The target is an Activator of Hsp90 ATPase homologue 1/2-like C-terminal domain-containing protein from bacteria: MTASSPGTVRLHRVLRAPAERIYRAFLDGDAMAKWLPPHGFTGKVHEMDARVGGVYRMSFTNFGTGSSHAFGGTFLELIPNEKLRYNDRFDDPNLPGVMETTVTLKPVMTGTEVHIEQSGIPAAIPVEFCYLGWQESLQLLAQLVEPNIPDNV

The starting binder is a nanobody of 120 residues: EVQLVESGGGLVKPGGSLRLSCAASGFTDSNVIMAWFRQAPGKEREFVSAISWMGITFYADSVKGRFTISRDNAKNSLYLQMNSLRAEDTAVYYCAAAKKLGPKREKAYWGQGTLVTVSS

Backbone model:
Amino acid sequence: MTASSPGTVRLHRVLRAPAERIYRAFLDGDAMAKWLPPHGFTGKVHEMDARVGGVYRMSFTNFGTGSSHAFGGTFLELIPNEKLRYNDRFDDPNLPGVMETTVTLKPVMTGTEVHIEQSGIPAAIPVEFCYLGWQESLQLLAQLVEPNIPDNV
Amino acid sequence: EVQLVESGGGLVKPGGSLRLSCAASGFTDSNVIMAWFRQAPGKEREFVSAISWMGITFYADSVKGRFTISRDNAKNSLYLQMNSLRAEDTAVYYCAAAKKLGPKREKAYWGQGTLVTVSS
């Protein structure tokens, strides 16, 4: 066998929501804590400086065990309602590597086509696990952004 | 300690069926992604199918429509129903699970494998 290189996952999904709402959900700390953590985890945002060169920091806490993993990164590219690109790494030096995520939003007739590319996935991690992890998070994102719930009923 | 134990492999004729099982133990939380991979002689390990805790499934193109992944979260067990088997499905099949650190990072655990041979 040859040595493996870092993995890349690519996926897309149409969400039935405007691009502005989806873009905002990636940059709002309270929103991120709701849709990004996997099932069975709580999320906490410690920093969110949503500008190019700004930093963000977040942690996931296993609700059953109390185990917590912190990570953070830098926003590399922000084009309002069209594109986000950012990196991330864990604070724990035993979880090495820097991943990069690119999110592209394209309005379509039924909503917004959300494209996600994540690169730098450690070779020991099958990219298909990352794919399913993203699909689970995107389901939660859909539940956050797709409802249209008026305040006056 | 995380352990994954596969069973159900064997010799089957083309067009036949087999059902693989994987018993998982040692996870301190229940939120894992589980998967099947396979490795044919002289080839690299390849993805077969995966299933999330919520039941979201994903299949390699080569097995879509012939294989069905399922899980029983109460028993912490994973299954692969393999129908319409072909000679190219001959491989050691591995159960895998990922302890979730988030949608971005997974620590993978692997079973020892079970051999499936599809031959006349």

Numbering runs sequentially along each chain and follows no antibody scheme. The site centres on a target helix that presents hydrophobic F129 and L132 between acidic E128 and E136. The binder's CDRs and framework cover this helix and neighbouring H39, while CDR3 reaches toward target F90, Q118 and W134. All structures and binding changes here are computed predictions, and none is measured. Each mutant is compared with the parent sequence, meaning the best design so far.

We begin with A35Y, at a CDR1 alanine that rests against target F129. Once it is introduced, the nanobody is predicted to become a far weaker binder, so A35 stays. The mutant cannot be placed reliably on the target, which leaves no new contacts to interpret. A tyrosine ring probably does not fit where a methyl group meets F129.

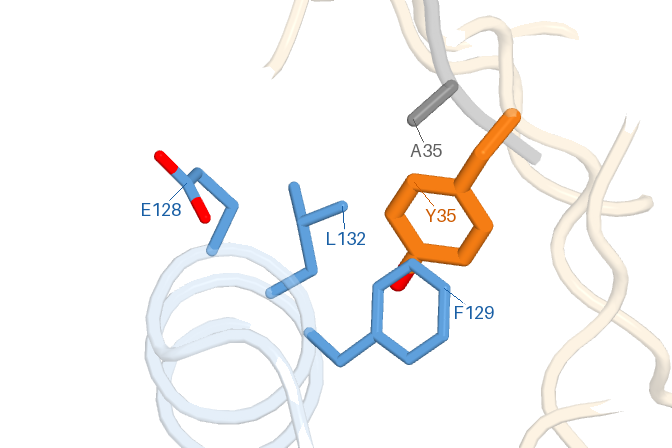
Binder A35Y with target E128, F129 and L132, showing the old side chain in gray, the new one in orange and target residues in blue. Here and below, any dashes link polar atoms that lie close in one sampled model; only those that persist from model to model count as bonds in the text.

F58H changes a CDR2 phenylalanine that lies on target E128, Y131 and L132. This mutant behaves as an improved binder in the prediction and becomes the parent sequence. Histidine keeps the contacts with E128 and Y131, while binder M54 now meets target E136 and binder I56 meets target Q135. A smaller, polar ring may suit the neighbouring glutamate and let CDR2 settle along the helix.

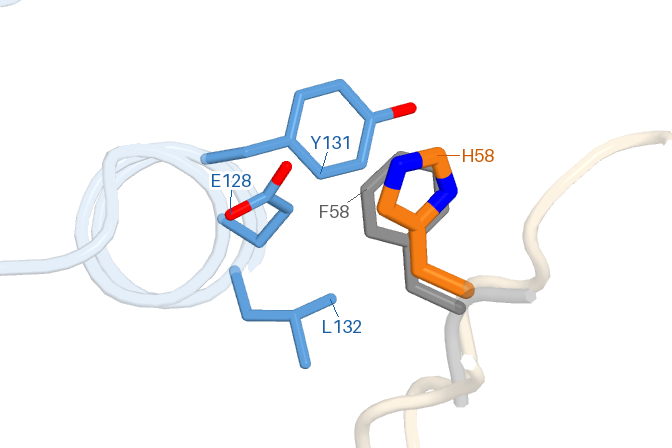
Binder F58H with target E128, Y131 and L132.

E106D shortens a CDR3 glutamate that has no consistent target contact in the parent sequence. The binder carrying it matches the parent in predicted binding, and E106 is kept. Aspartate only grazes target I125, so the same charge on a shorter side chain seems to change little.

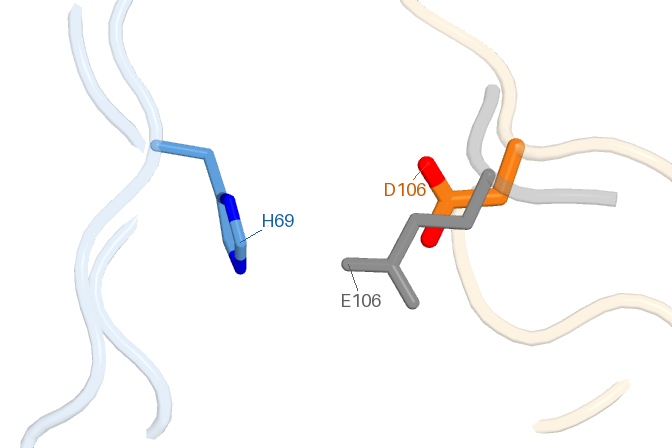
Binder E106D with target H69.

T57V replaces a hydroxyl with a methyl group at a CDR2 position that just brushes target L132. It yields a binder expected to grip about as firmly as the parent, and it is not carried forward. Valine makes no lasting contact, suggesting that this side chain contributes little to the interface.

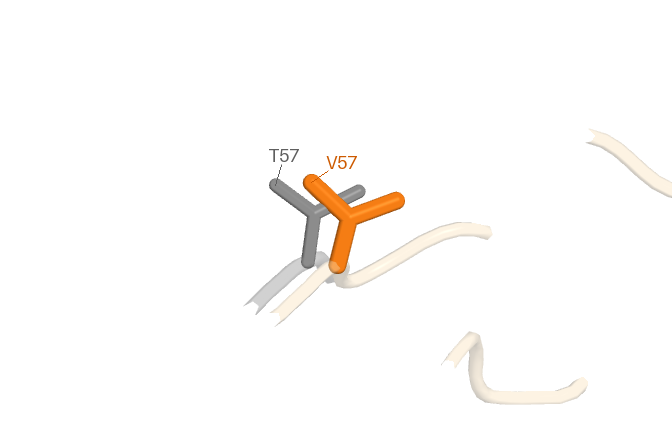
Binder T57V, with no target residue near enough to draw.

A98V and P103A arrive together in CDR3, where A98 contacts target F129 and P103 contacts target F71. They make essentially no difference to predicted complex formation, and neither is kept. V98 still meets F129, joined by binder F37, while A103 skims target M99 and Q118. Both substitutions may be neutral, or their effects may cancel.

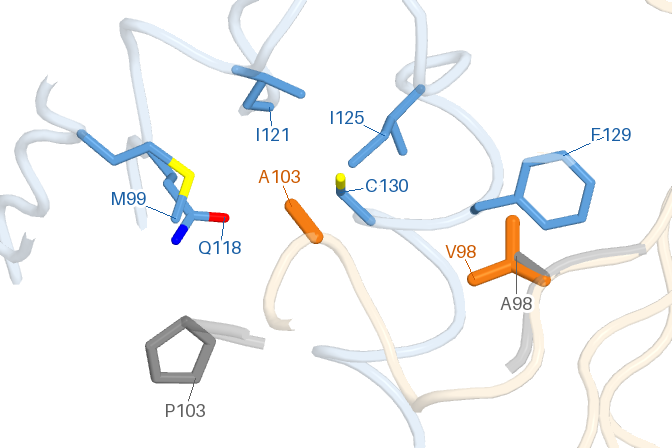
Binder A98V and P103A, with the old binder overlaid on the new pose, near target M99, Q118 and F129.

L101F alters a CDR3 leucine in slight contact with target P38 and F60. With phenylalanine in place, modelled binding becomes neither tighter nor weaker, and L101 remains. The ring sits against P38, but this closer contact apparently adds little.

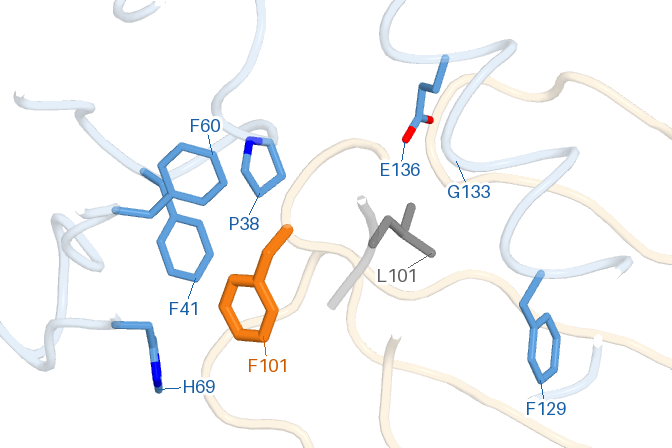
Binder L101F with target P38, F41, F60 and H69.

W53K replaces a CDR2 tryptophan that leans on target H39. The mutant is predicted to be a severely compromised binder and is discarded. Lysine finds no stable partner, and binder S52 and M54 lose contacts with target E136, including the S52 hydrogen bond. Gains elsewhere, among them a salt bridge from binder K100 to E136, do not compensate. The indole probably both covers H39 and holds CDR2 in position.

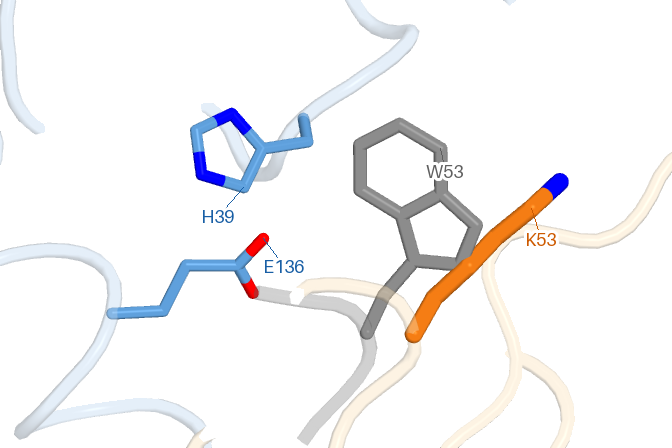
Binder W53K with target H39 and E136.

P103N and R105P together move a proline along CDR3. In the parent sequence, P103 contacts target F71 and R105 contacts target F90. The double mutant outperforms the parent in predicted binding and replaces it. N103 lies against target W134 and forms a backbone hydrogen bond to target Q118, while P105 meets target I125 and C130. Binder L101 also gains target H69. Proline restricts the backbone and lacks an amide hydrogen, so relocating it may reshape the loop favourably, although neither substitution can be credited alone.

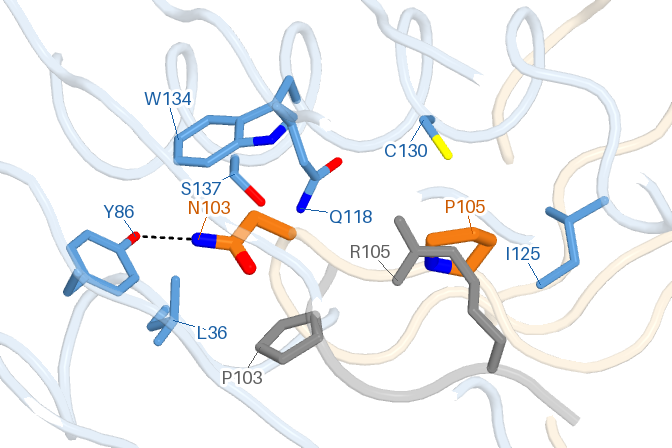
Binder P103N and R105P with target Q118, I125, C130 and W134.

D29F changes a CDR1 aspartate that lightly touches target F41 and N62. The resulting binder is expected to hold the target about as firmly as its parent, so D29 stays. Phenylalanine finds no regular contact, and a new backbone hydrogen bond from binder W53 to target E136 may offset the loss of binder M54's contact with target H39.

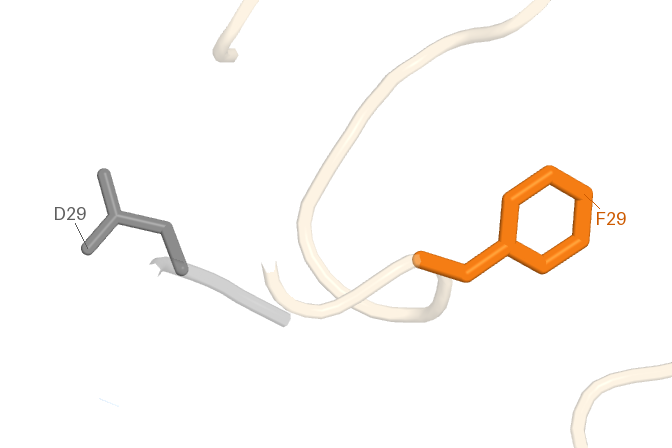
Binder D29F, with the old binder overlaid on the new pose and no target residue near enough to draw.

N103W enlarges the CDR3 residue that meets target W134 and Q118. The computed effect on complex formation is negligible, and N103 is retained. Tryptophan preserves the backbone bond to Q118, reaches target F26, M32, L36, Y56, F71 and Y86, and hydrogen bonds to Y56. Binder L101 loses target H69, but the contacts do not really explain why so much added packing brings no gain.

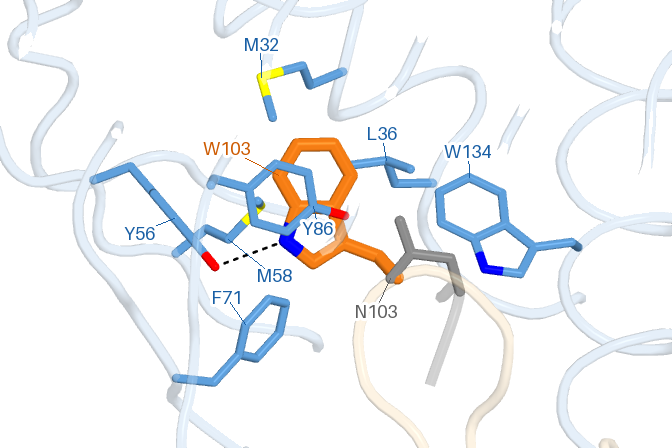
Binder N103W with target M32, L36, Y56, F71, Y86 and W134.

M54S shortens a CDR2 methionine that contacts target H39 and E136 and forms a backbone hydrogen bond to the latter. Once it is introduced, predicted binding is neither stronger nor weaker, and the parent sequence stands. Serine also hydrogen bonds to E136, so that polar link may matter more than methionine's bulk.

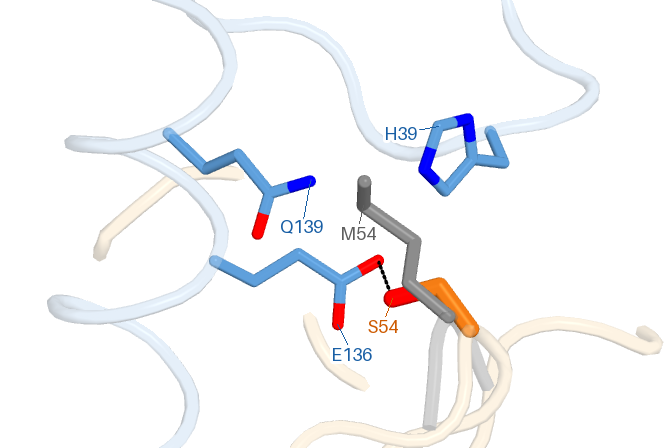
Binder M54S with target H39, E136 and Q139.

I56S changes a CDR2 isoleucine lying across target L132, Q135 and E136. This mutant behaves as a poorer binder in the prediction, so I56 is kept. Serine only grazes L132 and E136, and is probably too small and polar to cover the helix as the branched hydrocarbon does.

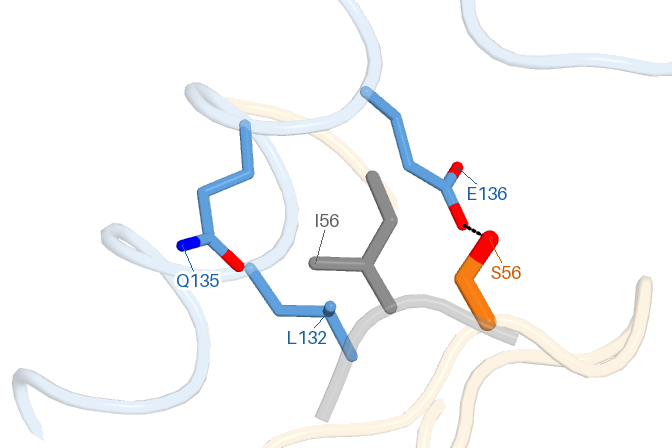
Binder I56S with target L132, Q135 and E136.

A108W enlarges a CDR3 alanine at the fringe of target P126 and F129. The binder carrying it equals the parent in modelled binding and is not adopted. Tryptophan reaches target L95, A124 and I125, but binder F37 and A96 lose target F129. One patch of contact seems to be traded for another.

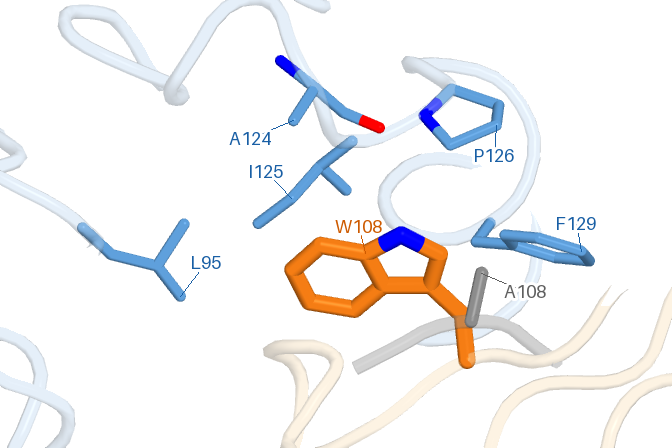
Binder A108W with target L95, A124, I125, P126 and F129.

N31S and L101W pair a CDR1 substitution with one in CDR3. Beforehand, N31 contacts target H39, and L101 contacts target F60, H69 and F90. Predicted complex formation is about unchanged, and neither substitution goes forward. S31 meets target P38, while W101 keeps F60 and H69 and exchanges F90 for target F41. The contacts appear redistributed, though the two effects cannot be separated.

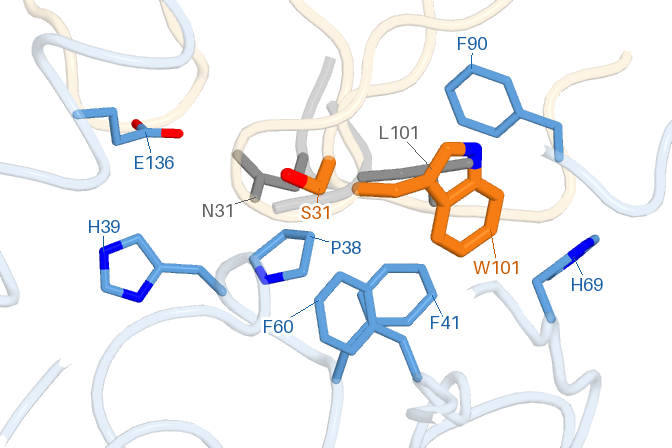
Binder N31S and L101W with target P38, H39, F41, F60, H69 and F90.

A50Y replaces a CDR2 alanine in glancing contact with target L132. With this substitution, the nanobody is predicted to become a much weaker binder, and A50 stays. Tyrosine rests on L132 and hydrogen bonds to target Q135. However, binder S52 loses L132 and its hydrogen bond to target E136, and binder M54 loses target H39. The ring probably wedges the rest of CDR2 away.

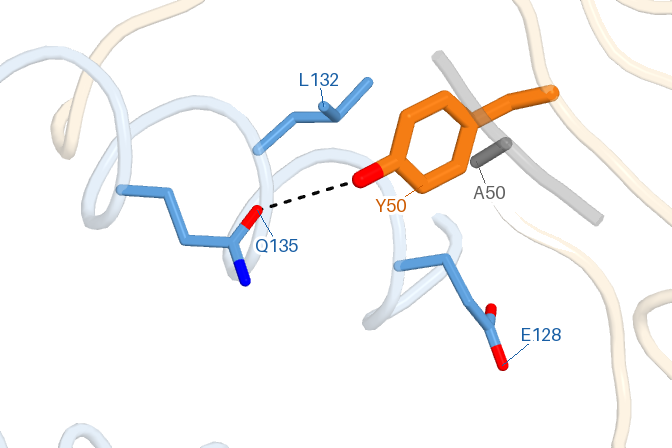
Binder A50Y with target E128, L132 and Q135.

K100M changes a CDR3 lysine that lies against target G133 and E136. It yields a binder predicted to grip far more firmly, which becomes the parent sequence. Methionine contacts target F129, binder D29 gains a hydrogen bond to target T65, and binder H58 and K104 meet target L132 and F71, respectively. A flexible, uncharged side chain probably joins the hydrophobic cluster around F129 without the cost of burying lysine's charge.

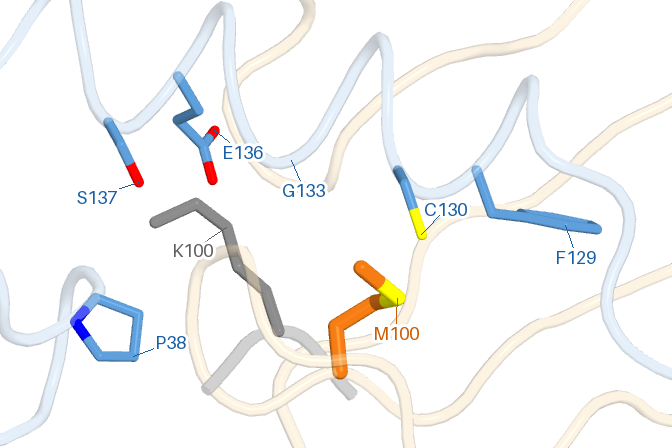
Binder K100M with target F129, G133 and E136.

The best design overall carries F58H, K100M, P103N and R105P, and is predicted to bind far better than the start, with a confidently modelled interface: EVQLVESGGGLVKPGGSLRLSCAASGFTDSNVIMAWFRQAPGKEREFVSAISWMGITHYADSVKGRFTISRDNAKNSLYLQMNSLRAEDTAVYYCAAAKMLGNKPEKAYWGQGTLVTVSS

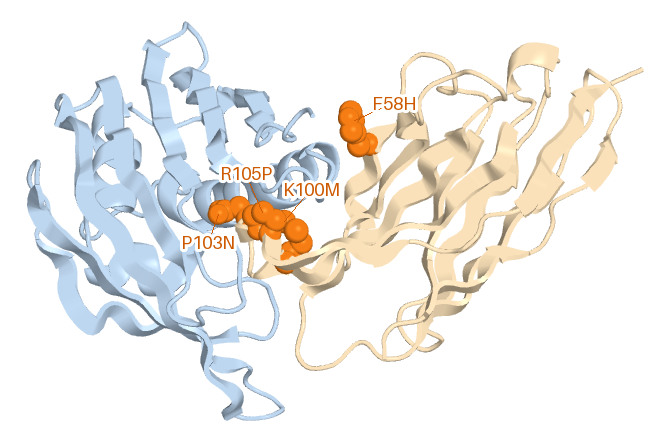
The whole final complex, with the target in pale blue, the binder in pale orange and the side chains that differ from the start as orange spheres.

For this target, the predictions favour a close hydrophobic fit around its F129, supplied by binder I33, A35, F37, A96, A98 and M100. Along the same helix, they favour histidine over phenylalanine at binder position 58, a hydrophobic I56, and a hydrogen bond from binder S52 to target E136, with binder W53 retained alongside. In CDR3 they favour N103 together with P105, giving a backbone bond to target Q118 and packing against target I125, C130 and W134. Binder L101 covers the aromatic patch around target F60, and binder K104 pairs with target D88.

The predictions argue against tyrosine at the small binder positions 35 and 50, lysine at 53 or 100, and serine at 56. Larger aromatic side chains at binder positions 29, 101, 103 and 108 are tolerated but bring no predicted gain, so added bulk appears less valuable than keeping the fit around target F129, L132 and E136.